This page follows a nanobody (VHH, 117 residues) through successive rounds of side-chain replacement against a bacterial protein, the large polyvalent protein-associated domain-containing protein. The sequence used may be a single domain of it. Everything below, structures and binding outcomes alike, is computed; nothing was measured in a laboratory.

Target sequence: MDEIFHKTFTFAKQLAKGFYFGVWAKSPPQCPAFGGEVVHITREGWEHIIDDTARTRNDVLGRLFTLERAKKLLEEAAAFQDHRERTDLPQKVEYWMFEAVVAEVKIRVVVRSIAGGQKHFLSVVKKGTIEKELV

Starting nanobody: QVQLAESGGGLVQPGGSLRLSCSASGGIAGFIIIGWYRQAPGKQRELVASIINLVNPVTNYADSVKGRFTISRDNVEKRVYLEMNNLKPEDTAVYYCNAQDSSGRYWGQGTQVTVSS

Backbone model:
Amino acid sequence: MDEIFHKTFTFAKQLAKGFYFGVWAKSPPQCPAFGGEVVHITREGWEHIIDDTARTRNDVLGRLFTLERAKKLLEEAAAFQDHRERTDLPQKVEYWMFEAVVAEVKIRVVVRSIAGGQKHFLSVVKKGTIEKELV
Amino acid sequence: QVQLAESGGGLVQPGGSLRLSCSASGGIAGFIIIGWYRQAPGKQRELVASIINLVNPVTNYADSVKGRFTISRDNVEKRVYLEMNNLKPEDTAVYYCNAQDSSGRYWGQGTQVTVSS
């Protein structure tokens, strides 16, 4: 039993929520890859990250750990690495995928737009570290 | 494969000090939680100290070591330290570095700390 992990998870989630809504959402990024267009930081993005119906708590914690890196990435990225469209839905849904190393950790950030509407942050996940890849 | 390496163990008199160090083959930046556990003969492995590896890190300590032990990290040297002061015979154990990321938990091989006159 790992009681320290449970307490750490709860505490880390509280800190991340304060950052997400209290800092990031109040100063959303003007992303260079979108010509300076604002990427909105919304409740839906938060709920997607903490969704534990399909994710383990360790996976959720890892995503929360990388939120500050996602902010830096979206503020600075000159290009996205992939662009996808869902064609099986009643409305057009588009995704943009960013991958970059930020503060020595490789992350993937996904931005979504529905029906040509405002772009919003959807997810971040860790993809690796530079030093791990060198070995 | 993540490999953790501990160093700094040894034999010390009661009241003495030791500093344990932990490094990882891929560096420490990607870990969420890094910490120290210990296991004395015939006892279960127990948490000693941990650090949540945020920009502003959060530390936790077992009650038995509070005020005597300090966990810290050095982002430049990419190491986590356990500074152990005022050591007591009951601190005698094998000390293990432990790290967690989104994929799981990783353990070092352990370093022996012996506190004896």
């Amino acid at each position: 039993m790992d009681e320290i992990f449970h307490k750490t998870f709860t505490f880390a989630k509280q800190l991340a929520k304060g950052f997400y809504f209290g800092v990031w959402a109040k100063s959303p990024p003007q992303c260079p890859a979108f010509g300076g267009e604002v990427v909105h930081i919304t409740r839906e993005g938060w709920e997607h990250i903490i969704d534990d119906t399909a994710r383990t708590r360790n996976d959720v914690l890892g995503r929360l750990f990388t939120l500050e890196r996602a902010k830096k990435l979206l503020e600075e990225a000159a290009a996205f690495q992939d662009h996808r469209e869902r064609t099986d839905l009643p409305q057009k849904v588009e995704y943009w995928m960013f991958e970059a190393v930020v503060a020595e950790v490789k992350i993937r950030v996904v931005v979504r737009s529905i029906a040509g509407g405002q772009k919003h942050f959807l997810s971040v996940v860790k993809k690796g570290t530079i030093e791990k890849e060198l070995v | 494969q993540v490999q953790l390496a501990e160093s700094g163990g040894g034999l010390v008199q009661p009241g003495g000090s030791l500093r344990l160090s932990c490094s990882a083959s891929g560096g420490i930046a990607g870990f969420i939680i890094i910490g120290w556990y210990r296991q004395a003969p015939g006892k279960q492995r127990e948490l000693v100290a941990s650090i949540i590896n945020l920009v502003n890190p959060v530390t936790n300590y077992a009650d038995s070591v509070k005020g005597r032990f300090t966990i810290s990290r050095d982002n430049v040297e990419k190491r986590v330290y356990l500074e152990m002061n005022n050591l007591k015979p009951e601190d005698t154990a094998v000390y293990y570095c432990n790290a967690q990321d989104s994929s799981g938990r990783y353990w070092g091989q352990g370093t022996q700390v012996t506190v004896s006159s």

Binder residues are numbered sequentially along the chain, not by an antibody scheme. The three binding loops are CDR1 (around residues 26 to 33), CDR2 (around 52 to 58) and CDR3 (around 98 to 106). The starting design had no reliably predicted placement on the target, so none of its contacts can be named with any trust. Each trial was built on the running best, which changed only when a variant was predicted to bind better.

## Trial 1: I33V/I52D

The I33V/I52D variant is likely to bind the target less avidly than the running best, which here was the starting design. It was not carried forward. Ile33 sits in CDR1 and Ile52 at the start of CDR2. Valine is a slightly smaller greasy side chain, while aspartate swaps a greasy one for a negative charge. The charge is the more drastic change, but the two were made together and neither can be blamed alone. With no trustworthy placement before or after, contacts don't explain the result.

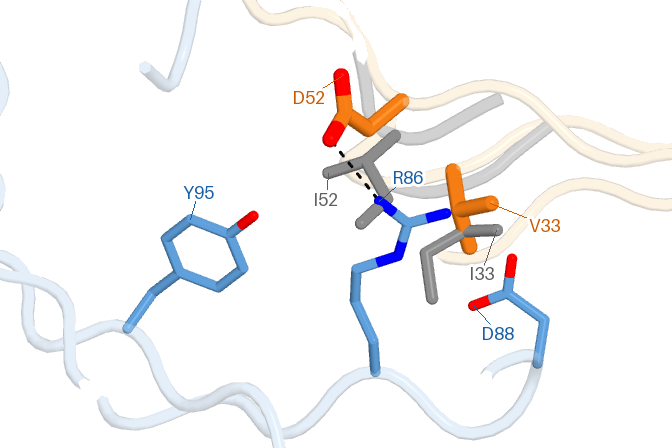
Close-up of I52D and I33V, old side chains gray, new ones orange and target residues Arg86, Asp88 and Tyr95 blue, with the old binder laid onto the new pose. These views use one predicted model apiece and draw its polar contacts as dashes; the text goes by what most predictions agree on, which may be fewer bonds.

## Trial 2: G26W/I52Q

Swapped into the running best, still the starting design, the G26W/I52Q change is predicted to impair binding to the target. It was dropped. Gly26, at the start of CDR1, has no side chain, and tryptophan put a large aromatic one there. In CDR2, glutamine made Ile52 polar without adding charge. Again the placement was unreliable on both sides of the change, so the contacts give no reason, and the pair cannot be split into separate effects.

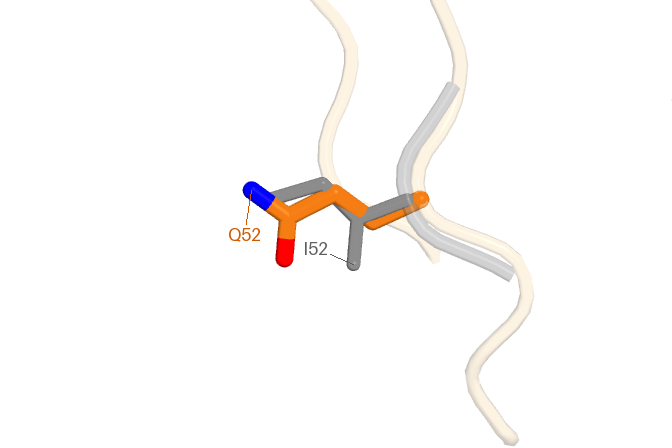
Close-up of I52Q, with the old binder laid onto the new pose and no target residue close enough to be drawn.

## Trial 3: S102D

For S102D, the model expects binding to hold. The starting design stayed the running best. Ser102 lies in CDR3, and the replacement trades a small, neutral polar side chain for a negatively charged one. No dependable contact was predicted for either residue, so it is unclear whether the new charge met anything on the target.

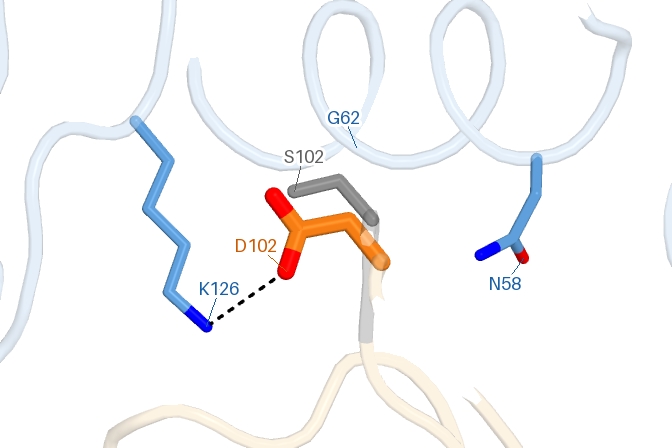
Close-up of S102D with target residues Asn58, Gly62 and Lys126.

## Trial 4: Q100D

Relative to the running best, Q100D is predicted to make the interaction with the target weaker, so Gln100 was kept. This CDR3 residue is polar but neutral; aspartate is shorter and carries a negative charge. One tentative inference is that a charge is poorly tolerated at this position, but without a reliable placement the contacts can't confirm it.

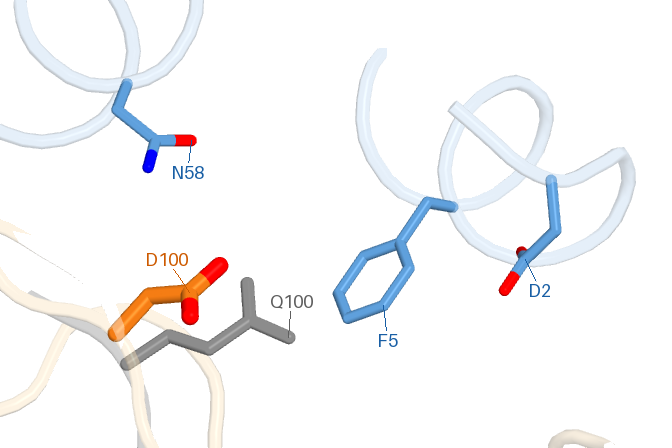
Close-up of Q100D with target residues Asp2, Phe5 and Asn58.

## Trial 5: G30K

Interface score for G30K against the target: likely worse than that of the running best. The starting design remained in place. Lysine gives Gly30, in CDR1, a long, positively charged side chain where there had been none. Added bulk or added charge could each be at fault, and the unreliable placement does not say which.

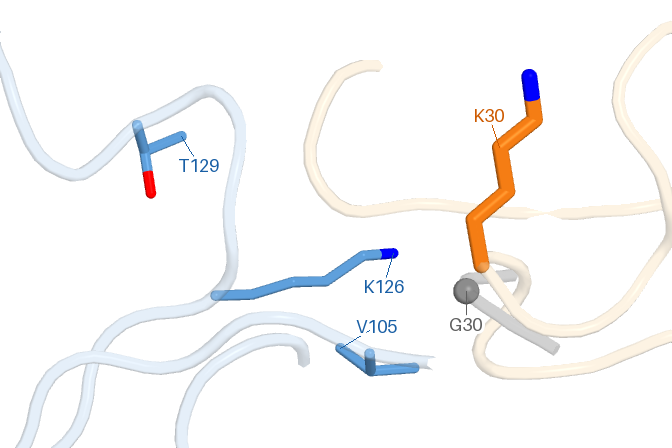
Close-up of G30K with target residues Val105, Lys126 and Thr129.

## Trial 6: I52P/S102D

The I52P/S102D variant — keeper; predicted to bind the target far better. It replaced the starting design as the running best. The binder now had contacts that could be read. Pro52, in CDR2, packed against the target's Phe65, a helix residue. Asp102, in CDR3, formed a salt bridge with the target's Lys126, and its backbone hydrogen-bonded to Asn58.

S102D alone had been predicted to change nothing in the starting design, so the gain probably needed Pro52, either by itself or in combination with Asp102. I52P was not tried alone, which leaves that question open.

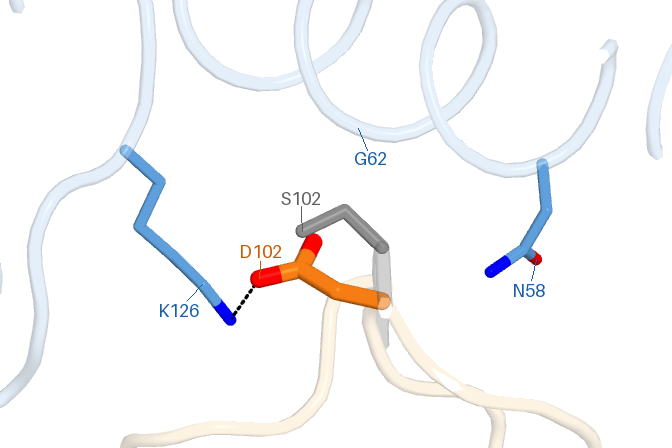
Close-up of S102D with target residues Asn58, Gly62 and Lys126.

## Trial 7: Q100I

The Q100I variant is likely to bind the target more avidly than the running best, and it was carried forward. Gln100 had packed on the target's Phe5 and Leu61 and hydrogen-bonded to Asn58. Ile100 gave up that hydrogen bond, kept both greasy neighbors and added Thr8. Nearby, a backbone hydrogen bond to Asn58 passed from Asp102 to Gly104.

The likely reason is polarity: a greasy side chain suits the surface formed by Phe5 and Leu61 better than a polar one. The weaker prediction for Q100D fits the same idea.

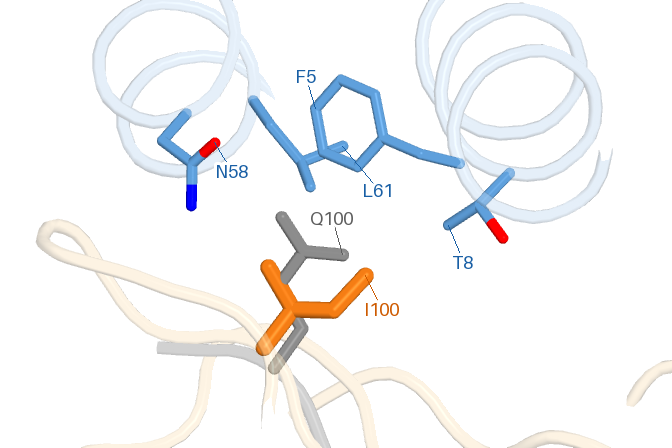
Close-up of Q100I with target residues Phe5, Thr8, Asn58 and Leu61.

## Trial 8: S103D

Swapped into the running best, the S103D change is not predicted to alter binding to the target. The Q100I design stayed in place. Ser103, in CDR3, sat at the margin of the interface, with only a glancing approach to the target's Asn58. Asp103 was in the same situation. A side chain that makes so little contact probably has little influence, even when it gains a charge.

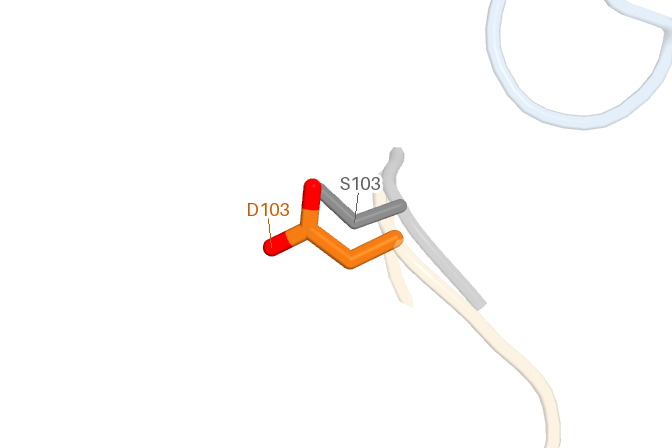
Close-up of S103D, with no target residue close enough to be drawn.

## Trial 9: I32S

For I32S, the model expects binding to rise, and the replacement was carried forward. Ile32, in CDR1, had packed on the target's Leu61, Gly62 and Phe65. Ser32 kept only Leu61 but gained a hydrogen bond to Lys126. Elsewhere, Pro52 added packing on Phe11 and Leu54 lost its packing on Glu68. Asp102 now also lay near Asp59, a residue of like charge.

The inference is that a small polar side chain suits this spot beside Lys126 better than a bulky greasy one, even at the cost of some packing.

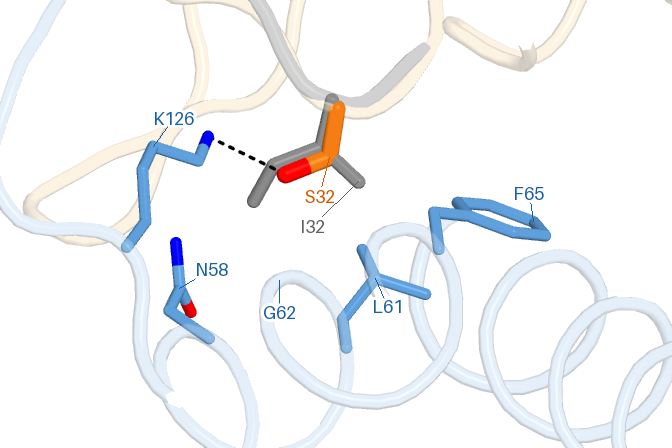
Close-up of I32S with target residues Asn58, Leu61, Gly62, Phe65 and Lys126.

## Trial 10: D102N

Relative to the running best, D102N is predicted to make the interaction with the target neither stronger nor weaker. Asp102 was kept. It had paired with the target's Lys126 in a salt bridge while sitting uncomfortably close to the negative Asp59. Asn102 replaced the salt bridge with a hydrogen bond to Lys126 and, being neutral, removed the clash of charges. Those two effects may roughly cancel. Two contacts also appeared elsewhere: Tyr37 hydrogen-bonded to Thr8, and Lys78 formed a salt bridge with Glu131.

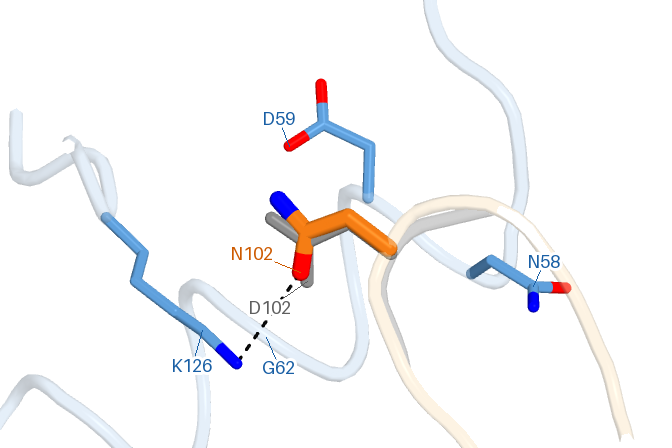
Close-up of D102N with target residues Asn58, Asp59, Gly62 and Lys126.

## Trial 11: D101L

Interface score for D101L against the target: likely equal to that of the running best, which was left unchanged. Asp101, in CDR3, contributed a backbone hydrogen bond to the target's Asn58, and Leu101 made the same one. Because the backbone does the work, the side chain probably matters little here, whether charged or greasy. Around it, Leu54 regained packing on Glu68, Pro52 lost Phe11, and the binder's Arg73 came near the target's Arg69, a like charge.

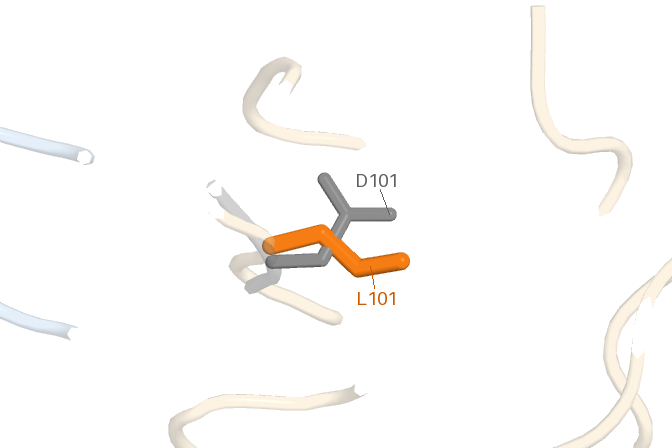
Close-up of D101L, with no target residue close enough to be drawn.

## Trial 12: P52L

The P52L variant — drop; predicted to bind the target far worse. Pro52 stayed. Leu52 still packed on the target's Phe11 and Phe65, just as proline had, so a greasy character at this CDR2 position is evidently not enough.

The changes lay mostly in CDR1. Ala29 lost its packing on Thr129, Ser32 lost its hydrogen bond to Lys126, and Ile33 lost Phe11. In exchange, Ser32 packed on Phe65, Ile33 on Leu61, and the framework's Leu47 on Ile4. Leucine's different size and shape may have shifted the loops, but this mixed exchange does not fully explain so large a predicted drop.

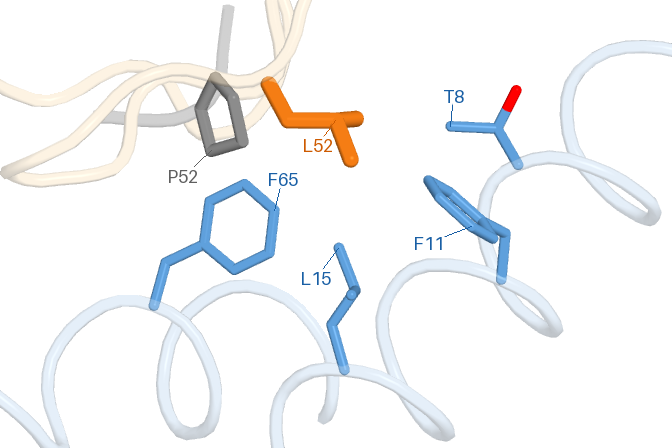
Close-up of P52L with target residues Thr8, Phe11, Leu15 and Phe65.

## Trial 13: S32R/R105G

The S32R/R105G variant is likely to bind the target far less avidly than the running best, and it was not kept. Ser32 had packed on the target's Leu61 and hydrogen-bonded to Lys126. Arg105, in CDR3, had formed a salt bridge with Asp2 and packed on Phe5. The variant had no dependable placement, so none of these contacts could be relied on.

Charge offers a plausible inference for both: arginine at 32 sets a positive charge near Lys126, and glycine at 105 removes the partner of Asp2. Their shares of the loss cannot be separated.

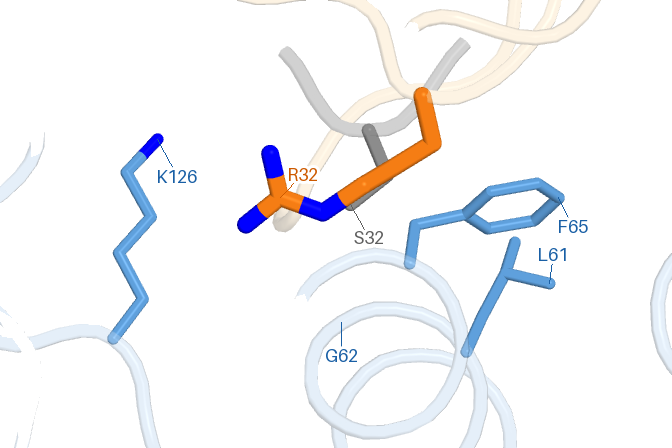
Close-up of S32R with target residues Leu61, Gly62, Phe65 and Lys126.

## Trial 14: N56Y

Swapped into the running best, the N56Y change is predicted to leave binding to the target unaltered. Asn56 was retained. This CDR2 residue had held the target's Glu68 with two hydrogen bonds, one from its backbone and one from its side chain. Tyr56 kept only the backbone bond. That surviving bond probably matters more than the one lost, since a much larger aromatic side chain was tolerated without a predicted penalty.

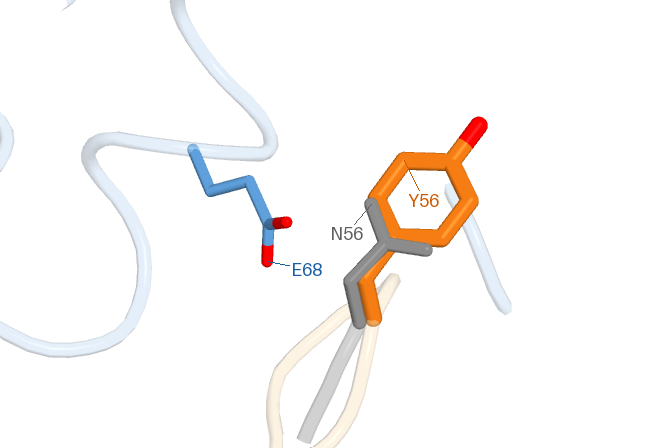
Close-up of N56Y with target residue Glu68.

## Trial 15: D102T

For D102T, the model expects binding to hold, and Asp102 again stayed. Thr102 gave up the salt bridge with the target's Lys126 and escaped the like charge of Asp59, leaving only loose proximity to Thr56, Asn58, Asp59 and Lys126. Ser32 lost its packing on Leu61 and Ile100 its packing on Thr8, while Tyr37 gained a hydrogen bond to Thr8 and Leu54 packed on Glu68. As with D102N, the likely reading is that attraction to Lys126 and repulsion from Asp59 nearly offset each other.

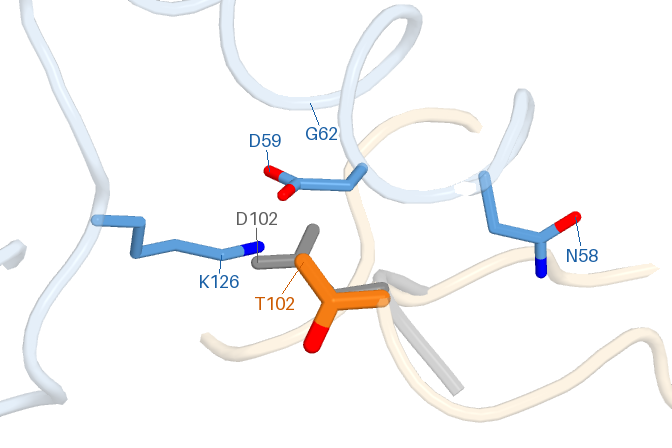
Close-up of D102T with target residues Asn58, Asp59, Gly62 and Lys126.

## Trial 16: S32M

Relative to the running best, S32M is predicted to make the interaction with the target much weaker, so Ser32 was kept. Met32 packed on the target's Leu61, Gly62 and Phe65, more greasy contact than serine had, but it lost the hydrogen bond to Lys126. Pro52 also lost Phe11, Val55 lost Lys72 and Asn75 lost Glu104. Lys78 gained a salt bridge with Glu131, and Asp102 packed on Lys126.

The inference from I32S holds up here: next to Lys126, a small polar side chain appears to be worth more than extra greasy packing.

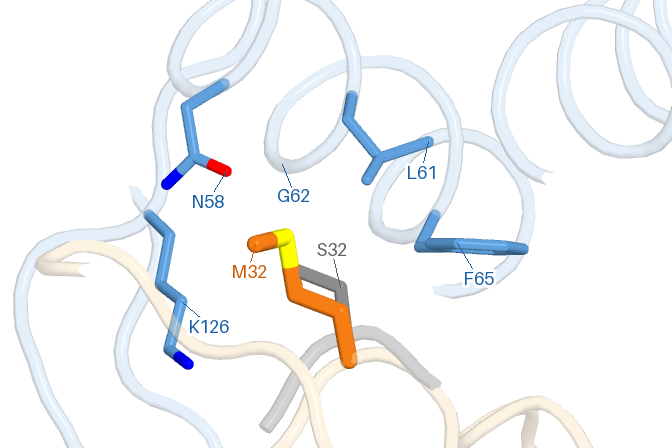
Close-up of S32M with target residues Asn58, Leu61, Gly62, Phe65 and Lys126.

## Trial 17: L54Q/I100V

Interface score for L54Q/I100V against the target: likely far worse than that of the running best. Both original residues stayed. Leu54, in CDR2, had packed on the target's Phe65, and Ile100 on Phe5, Thr8 and Leu61. The variant had no reliable placement, so its own contacts are unknown. Glutamine puts a polar group where a greasy one met an aromatic ring, and valine is smaller than isoleucine. Either could have cost packing, and the pair doesn't show which mattered more.

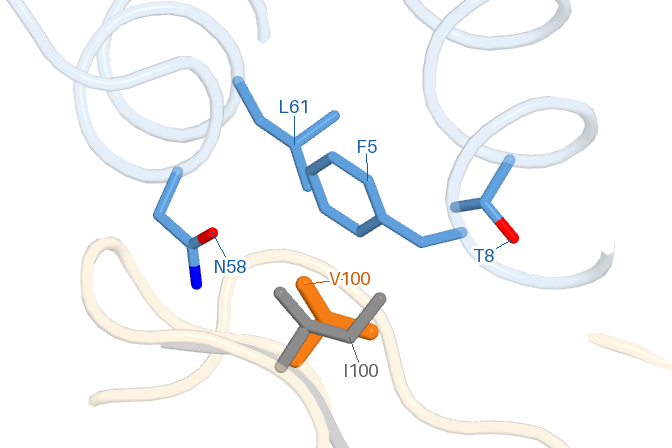
Close-up of I100V, laid onto the earlier design's pose, with target residues Phe5, Thr8, Asn58 and Leu61.

## Trial 18: S103L

The S103L variant — drop; predicted to bind the target far worse. Ser103 had only skirted the target's Asn58, so there was little contact to lose, and the leucine variant had no dependable placement. The contacts therefore don't explain the size of the drop. Since S103D was tolerated, one cautious inference is that this edge position accepts polar side chains but not a greasy one.

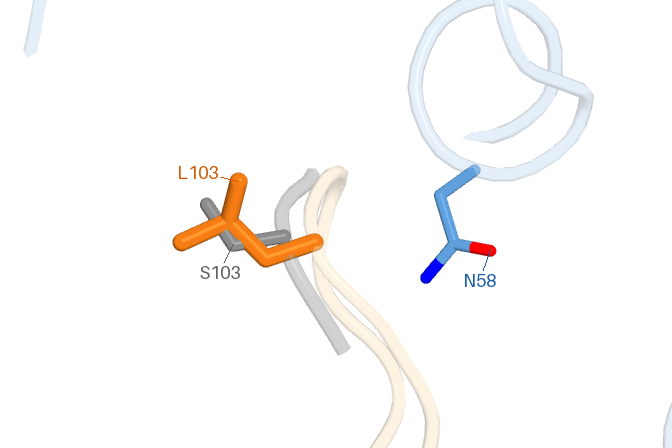
Close-up of S103L, laid onto the earlier design's pose, with target residue Asn58.

## The overall best

The best design overall was the one reached with I32S. It carries I32S, I52P, Q100I and S102D, and is predicted to bind far better than the starting nanobody, with a confidently modelled interface.

Final nanobody: QVQLAESGGGLVQPGGSLRLSCSASGGIAGFSIIGWYRQAPGKQRELVASIPNLVNPVTNYADSVKGRFTISRDNVEKRVYLEMNNLKPEDTAVYYCNAIDDSGRYWGQGTQVTVSS

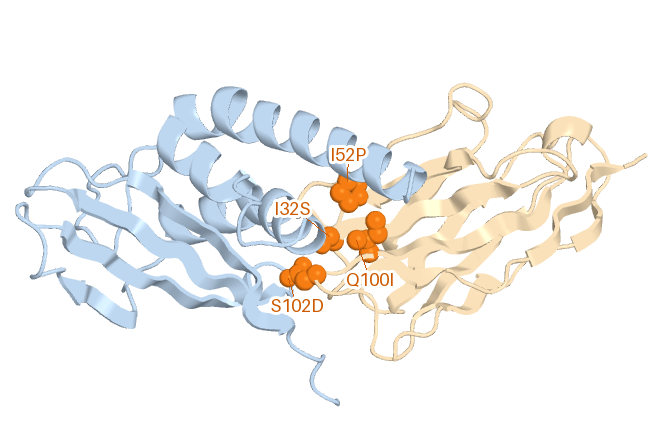
The whole final complex, target pale blue and binder pale orange, with the side chains that differ from the start shown as orange spheres.

## What this target wants from a binder

The predictions favor a greasy center with polar contacts around it. On the target, Phe5, Phe11, Leu61 and Phe65 form the greasy part. The binder meets it with Ile33, Pro52, Leu54 and Ile100.

Position 52 favors proline specifically: leucine kept the same two packing contacts and was still predicted to be far worse. Aspartate and glutamine also fared poorly there, though only in pairs and on the starting design. Position 100 favors isoleucine over glutamine, and aspartate looked unfavorable in the starting design. The warnings against glutamine at 54 and valine at 100 are shared, because those two were tried together.

Position 32 favors a small polar side chain that can hydrogen-bond to Lys126. Isoleucine and methionine were both predicted to be worse despite packing more widely. Arginine is also best avoided, although it was tested only alongside the loss of Arg105. Arg105 itself looks worth keeping for its salt bridge with Asp2. Gly30 is best left alone too: lysine was unfavorable there in the starting design, and in the final model the glycine backbone hydrogen-bonds to Lys126.

Other positions are more forgiving. Aspartate, asparagine and threonine were predicted to be equivalent at 102, as were aspartate and leucine at 101, and asparagine and tyrosine at 56. At 101 and 56, a backbone hydrogen bond persisted whatever the side chain. Position 103 tolerates serine or aspartate, but leucine should be avoided.

The broader lesson is to match each side chain to its immediate neighbors. More greasy contact did not always mean stronger predicted binding.